User: The target is a bacterial DUF6572 domain-containing protein.

Target sequence: MSLDNTRIIDAVGIEAATGCTVLTITDHWDWEDEHTHLLALQEKLNSYFEFVESGQLAETRPGVSKGRVRINVVSRFPMPSVGRDLISKASDVARQIDIEVTTEHYAGSAPLQ

Starting minibinder sequence: NLEILMEYIIRVRWDEEKGKFNEGDLNTVEILAEFLLSKGYKLPIEMFEDKEKGEYYIKIDVLPN

Predicted starting complex, target first:
């Protein structure tokens, strides 16, 4: 679940209008331990890249691999600059293999921090 | 359907020893659903089974409100 298991794809979605595949990372961790958080997020992003590149996405959802792929990170807590730097670098790598990386922040009903 | 904007599929693992679905997988569904609801969508949610593989999935359809 979330960053507790970095080897699982949390959700696979398809945008009807575009046919774009959206792979979602749910990140519900706070940033009290930035080092551990960055390592888990990096490991999870790498697992997602491999899921796409290995052909596993096509095996799970035949036909989905024909469209564009976007990885969306949905975070419960605001991402600090080190987190944004990680996403920026991951996005640069992802674009080389036609994967877009985006982020969304959703605070839910829980207090920040 | 003509109104479906996006469709998500999430595998939810059945834990034979506990007789329930993996709590982490269900929590992922909840987080994604809460995020999508915060965007103002309607979210019909259903579960289905791939009997050949013995795997369960939750489908979330994202509809305009």
């Amino acid at each position: 679940m979330s960053l507790d298991n970095t080897r699982i794809i949390d959700a696979v979605g398809i945008e009807a209008a575009t046919g774009c595949t959206v792979l979602t990372i749910t990140d519900h961790w706070d940033w009290e331990d930035e080092h551990t958080h960055l390592l888990a997020l990096q490991e999870k992003l790498n697992s997602y890249f491999e899921f796409v590149e290995s052909g596993q996405l096509a095996e799970t959802r035949p036909g989905v691999s024909k469209g564009r792929v976007r990885i969306n990170v949905v975070s419960r807590f605001p991402m600090p600059s080190v987190g944004r730097d990680l996403i920026s670098k991951a996005s640069d790598v992802a674009r080389q293999i036609d994967i877009e990386v985006t982020t969304e922040h959703y605070a839910g009903s829980a207090p920040l921090q | 359907n003509l109104e479906i904007l996006m469709e998500y599929i999430i595998r939810v693992r059945w834990d034979e020893e506990k007789g329930k679905f993996n709590e982490g997988d269900l929590n992922t569904v909840e987080i994604l659903a809460e995020f999508l609801l915060s965007k103002g969508y309607k979210l019909p949610i259903e579960m289905f089974e791939d009997k050949e593989k013995g795997e369960y999935y939750i489908k979330i359809d994202v509809l305009p409100n």

All structures and binding effects here are computed, not measured.

What does Arg13Tyr do in the binder?

Advisor: It is predicted to be neutral. Arg13, in a loop, only grazes the target's Asn5 and Ile8, and tyrosine makes no lasting contact, so little seems to be at stake. The parent sequence stays unchanged.

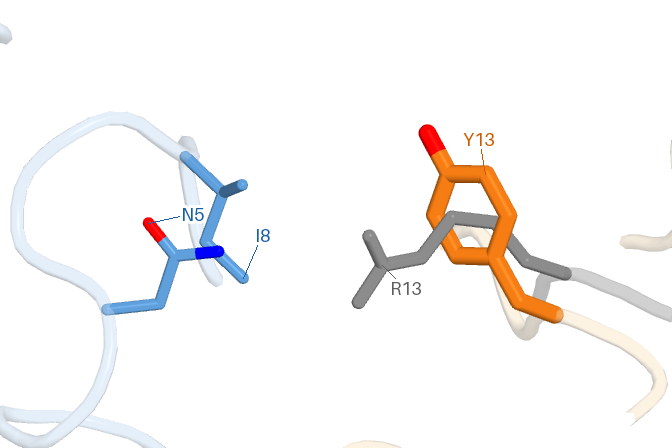
Arg13Tyr near target Asn5 and Ile8, with the old side chain gray, the new one orange and target residues blue. Only one of the repeated predictions is pictured each time, with dashes for its possible hydrogen bonds; the description keeps to bonds found in a majority of the models.

User: What about Tyr8Gln, Gly24Met and Asn27Trp together?

Advisor: The modelled interface deteriorates, and the mutant is dropped. Tyr8, on the binder's first strand, rests against target Gly13, while Gly24 and Asn27, on its first helix, brush target Met1. The mutant cannot be placed reliably on the target. Losing the aromatic ring may matter, but the three effects cannot be separated.

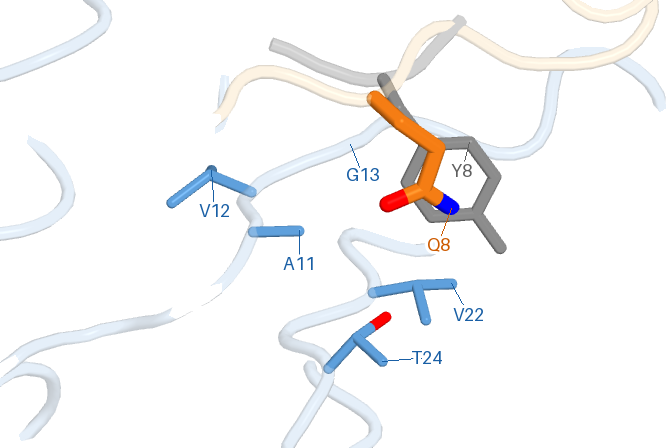
Tyr8Gln with target Ala11, Val12, Gly13, Val22 and Thr24.

User: And Tyr8Phe alone?

Advisor: This mutation is computed to be favorable and enters the parent sequence. Phe8 still covers target Gly13 and also meets target Val22, while binder Thr28 gains a hydrogen bond to target Thr26. Glycine leaves room for a ring above it, and this largely nonpolar patch probably prefers one without a hydroxyl.

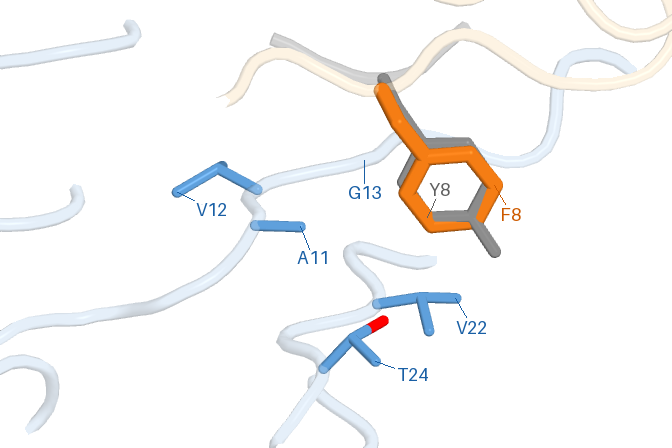
Tyr8Phe with target Gly13, Val22 and their neighbors.

User: How does Glu7Arg fare?

Advisor: It is inferior by the score, so Glu7 stays. With either side chain, this strand position forms a backbone hydrogen bond with the backbone of target Ile14. The charge reverses, but the contacts do not explain the decline.

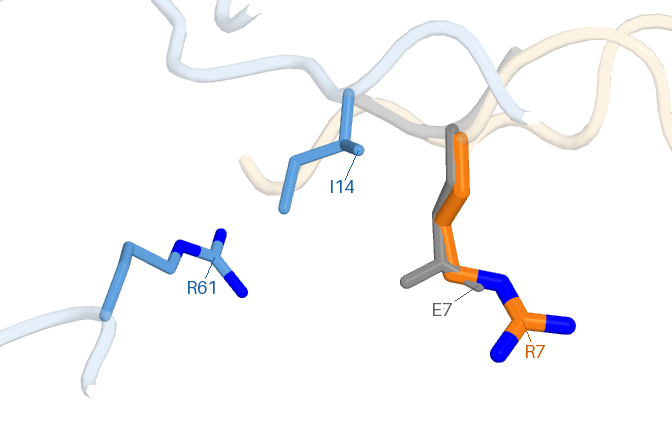
Glu7Arg with target Ile14 and Arg61.

User: What happens with Leu5Asp, Ile31Gln and Glu34Asn?

Advisor: The combination is predicted to be deleterious and is set aside. On the strand, Asp5 preserves the backbone pairing with target Ala16. On the helix, Asn34 still touches target Tyr106, and Gln31 retains contact with target Thr26 and His28 while adding hydrogen bonds to the backbone of target Asp27 and Val74. Binder Thr28, however, loses its bond to target Thr26. The new bonds may not repay the cost of removing polar groups from water, though no single mutation can be blamed.

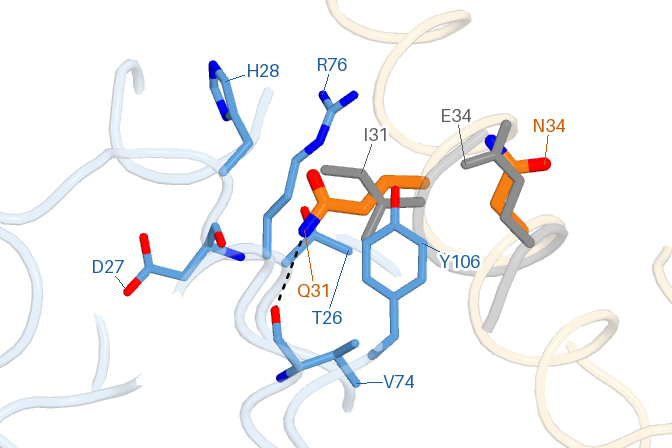
Ile31Gln and Glu34Asn with target Thr26, Asp27, His28, Val74 and Tyr106.

User: What does Phe8Arg do?

Advisor: The modelled interface deteriorates sharply, and Phe8 is retained. Its ring lies over target Gly13 and Val22, whereas arginine leaves the binder without a dependable placement. A flexible, charged side chain probably suits that nonpolar patch poorly.

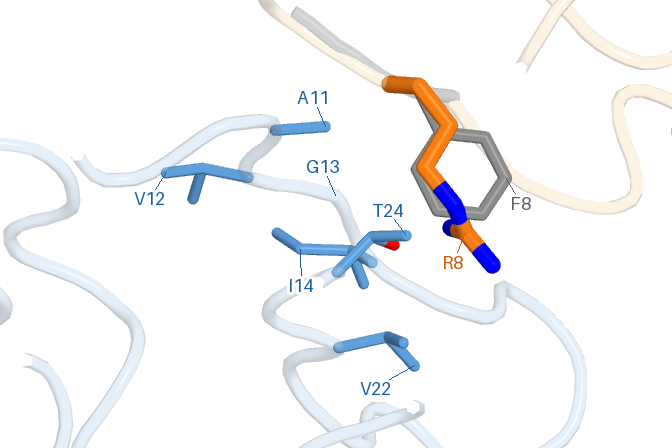
Phe8Arg with target Gly13, Val22 and nearby strand residues.

User: And Thr28Val?

Advisor: This mutant is far superior by the score and becomes the parent sequence. Thr28, on the helix, contacts target Met1, Asp10 and Thr26, hydrogen bonding to the last. Val28 keeps only the Asp10 contact in this model, and binder Ile31 now reaches target Tyr106. Replacing a hydroxyl with a methyl at nearly the same size may make burial easier and let the helix settle better, despite the lost bond.

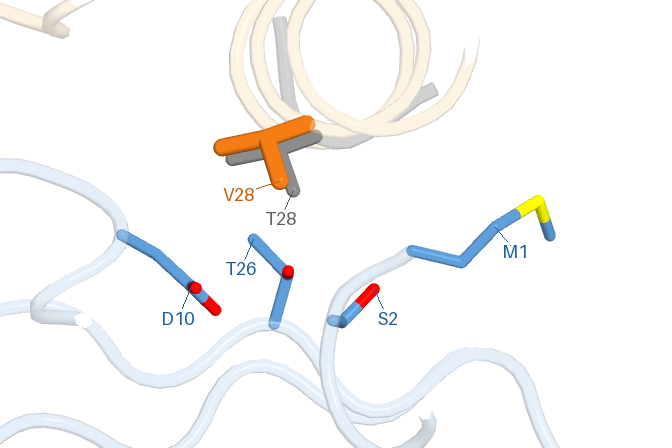
Thr28Val with target Met1, Ser2, Asp10 and Thr26.

User: What comes of Phe35Ala?

Advisor: The modelled interface improves, and Ala35 is carried forward. Phenylalanine at this helix position touches target Val74, Glu104 and Tyr106, while alanine touches only Tyr106. Lost contacts do not account for a gain, but the ring may crowd the surface or shield the charge of target Glu104 from water.

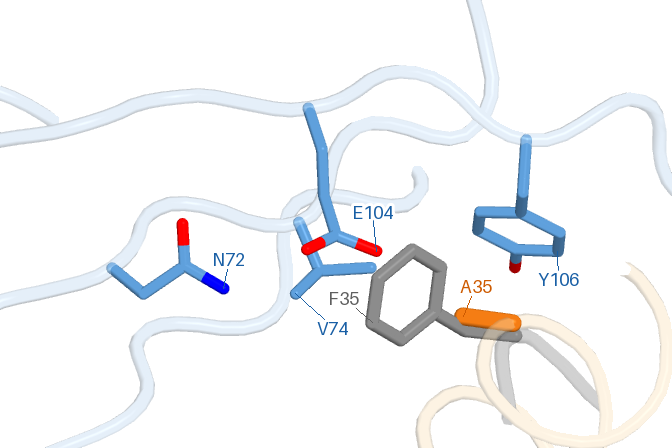
Phe35Ala with target Asn72, Val74, Glu104 and Tyr106.

User: How about Glu7Asn, Ile9Met and Gly24Phe?

Advisor: Together they are computed to be unfavorable, so none is kept. Binder positions 7 and 9 maintain their backbone bonds to target Ile14 and Val12, and Phe24 leans on target Met1, which glycine hardly reaches. The contacts show no clear cause. Asparagine and methionine might support the strand less well than the residues they replace.

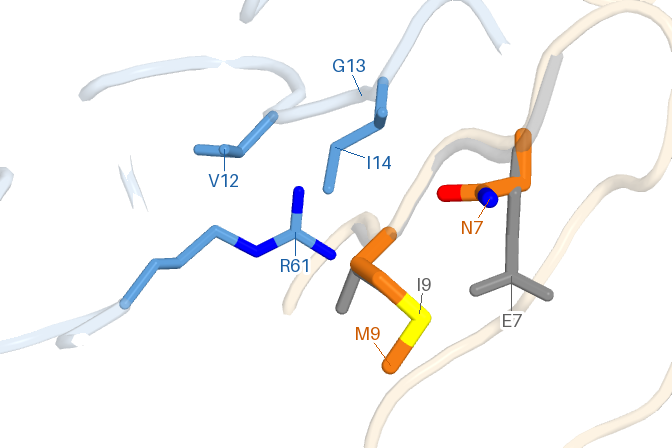
Ile9Met and Glu7Asn with target Val12, Gly13, Ile14 and Arg61.

User: What is the effect of Glu34Tyr?

Advisor: It is predicted to be deleterious, and Glu34 remains. Both residues lie against target Tyr106 from the helix, and tyrosine also reaches target Leu112. That residue is near the end of the chain and may be too mobile to offer much, though the decline itself is unexplained.

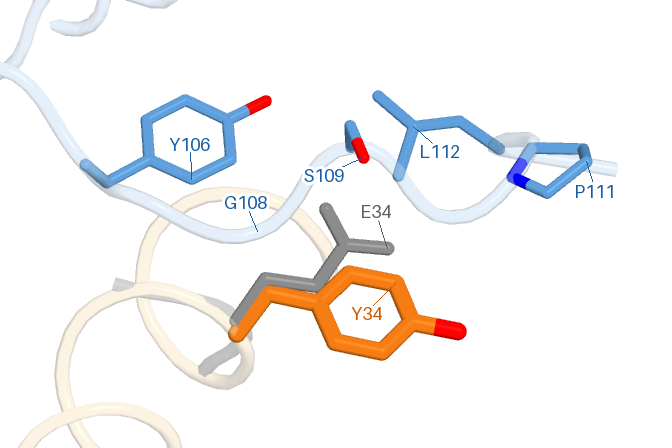
Glu34Tyr with target Tyr106, Gly108, Ser109, Pro111 and Leu112.

User: And Leu5Phe, Glu7Lys and Ile9Pro?

Advisor: By the score, this mutant is far inferior, and it is discarded. In the parent sequence, these positions pair with the backbone of target Ala16, Ile14 and Val12, respectively. The mutant has no trustworthy bound arrangement. Proline is a plausible culprit because it lacks an amide hydrogen and distorts strands, but it is not tested alone.

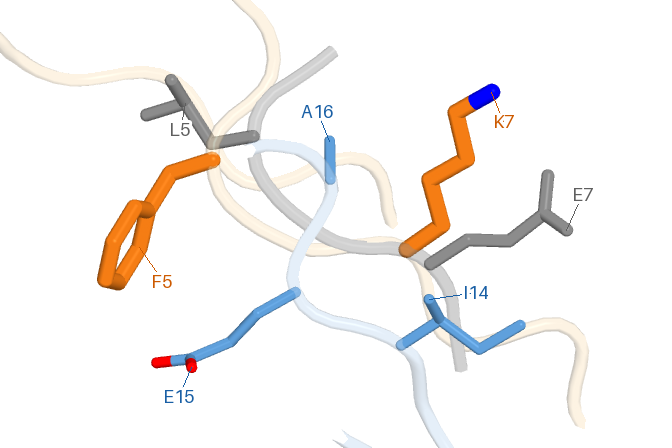
Leu5Phe and Glu7Lys with target Ile14, Glu15 and Ala16.

User: What do Gly24Glu, Asn27Lys and Glu30Lys do?

Advisor: These helix mutations are computed to be unfavorable, leaving the parent sequence as it is. Glu24 and Lys27 turn glancing contacts with target Met1 and His28, respectively, into closer packing, while position 30 has no stable partner either way. Glu24 also approaches target Asp4, so repulsion between negative charges may contribute.

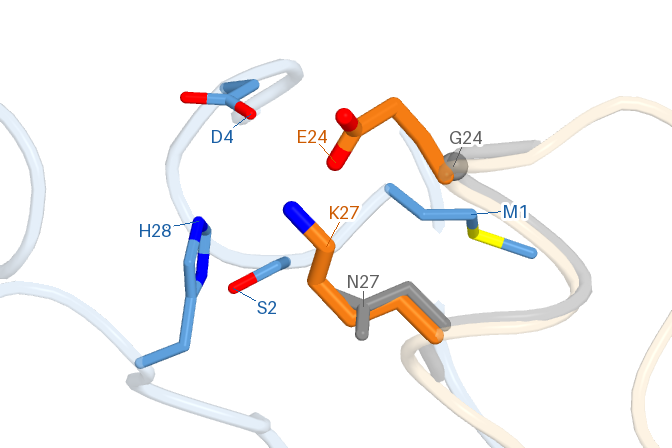
Asn27Lys and Gly24Glu with target Met1, Ser2, Asp4 and His28.

User: What about Glu7Arg, Asn27Leu and Leu32Met?

Advisor: The set is predicted to be beneficial, and all three join the parent sequence. Arg7 keeps the backbone bond to target Ile14. Leu27 sits against target His28, which asparagine only skims. Where Leu32 just reaches target Ala11 and Thr24, Met32 fits against both and against target Thr26. Binder Met6 also gains contact with target Val22. Since Glu7Arg alone is unfavorable in an earlier parent sequence, fuller helix packing is the likelier source of the gain.

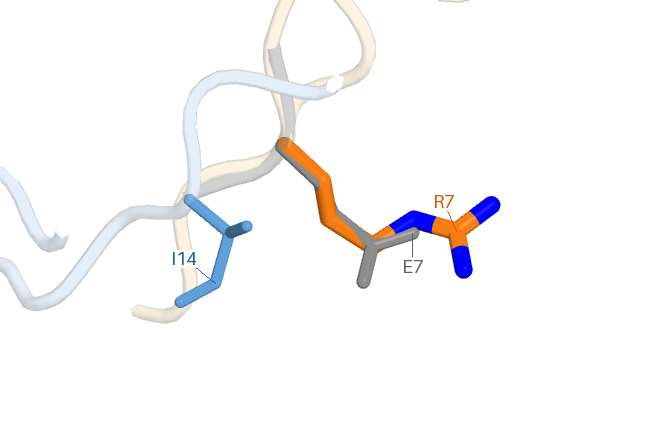
Glu7Arg with target Ile14.

User: What if Met32Leu is then made alone?

Advisor: The modelled interface deteriorates, so Met32 stays. Leucine loses target Thr26 and makes only faint contact with target Ala11 and Thr24, and binder Met6 loses target Val22. This isolates a contribution from methionine, whose longer, unbranched side chain probably reaches the target's strands more easily.

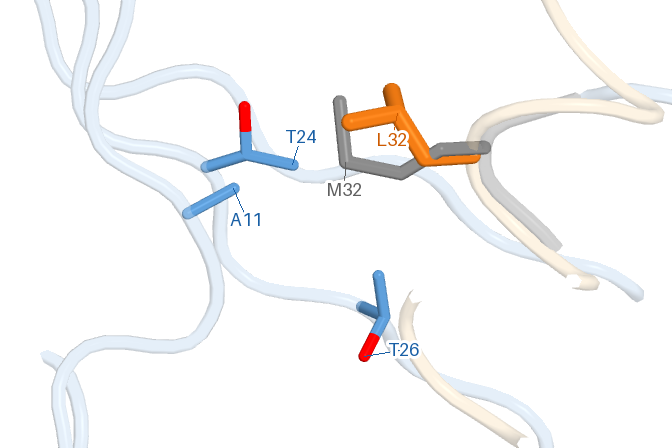
Met32Leu with target Ala11, Thr24 and Thr26.

User: How does Trp14Tyr fare?

Advisor: The score is essentially unchanged, and Trp14 is kept. Neither ring at this loop position engages the target consistently, which fits the lack of effect.

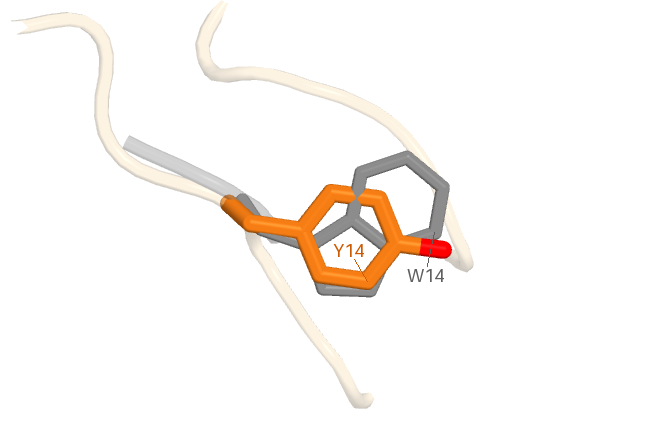
Trp14Tyr, with no target residue close enough to draw.

User: And Phe48Ile?

Advisor: It is predicted to be neutral and is not adopted. Position 48, on the binder's second strand, has no persistent target contact with either residue. Binder Glu34 loses a hydrogen bond to target Ser109, apparently at little cost.

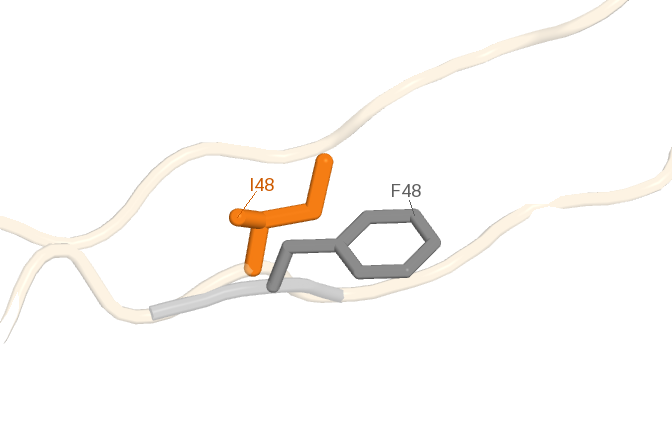
Phe48Ile, with no target residue near enough to show.

User: Which design is best overall?

Advisor: It is the one carrying Glu7Arg, Tyr8Phe, Asn27Leu, Thr28Val, Leu32Met and Phe35Ala. It is far superior to the start by the score, and its interface is predicted with confidence.

Final sequence: NLEILMRFIIRVRWDEEKGKFNEGDLLVVEIMAEALLSKGYKLPIEMFEDKEKGEYYIKIDVLPN

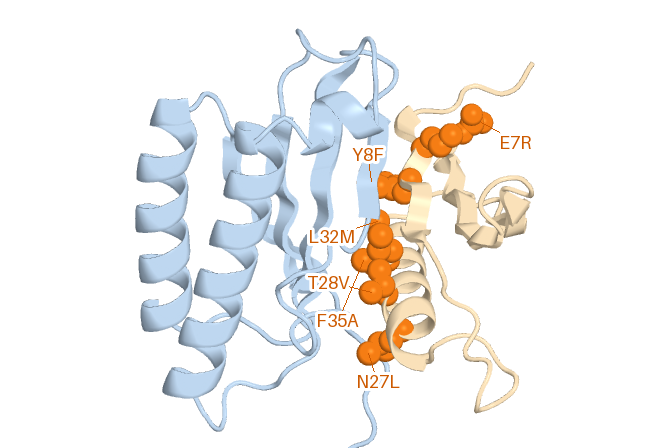
The final complex, with the target pale blue, the binder pale orange and side chains that differ from the start as orange spheres.

User: What does this target want from a binder?

Advisor: The predictions favor a paired strand beside a closely fitting helix. Binder positions 5, 7 and 9 bond through their backbone to target Ala16, Ile14 and Val12. Nonpolar side chains alternate with them: Met6 meets target Glu15 and Val22, Phe8 covers target Gly13 and Val22, and Ile10 touches target Ala11. At position 8, phenylalanine beats tyrosine and does far better than arginine.

On the helix, the models favor valine over threonine at 28, methionine over leucine at 32, and a small alanine over phenylalanine at 35. Nonpolar Leu27 and Ile31 both meet target His28. Binder Glu34 hydrogen bonds to target Ser109, and binder Lys39 forms a salt bridge with target Glu104, though its contribution is untested.

The predictions argue against tyrosine at 34 and, less certainly because the mutations come in groups, against proline in the pairing strand, a polar residue at 31 and negative charge near target Asp4.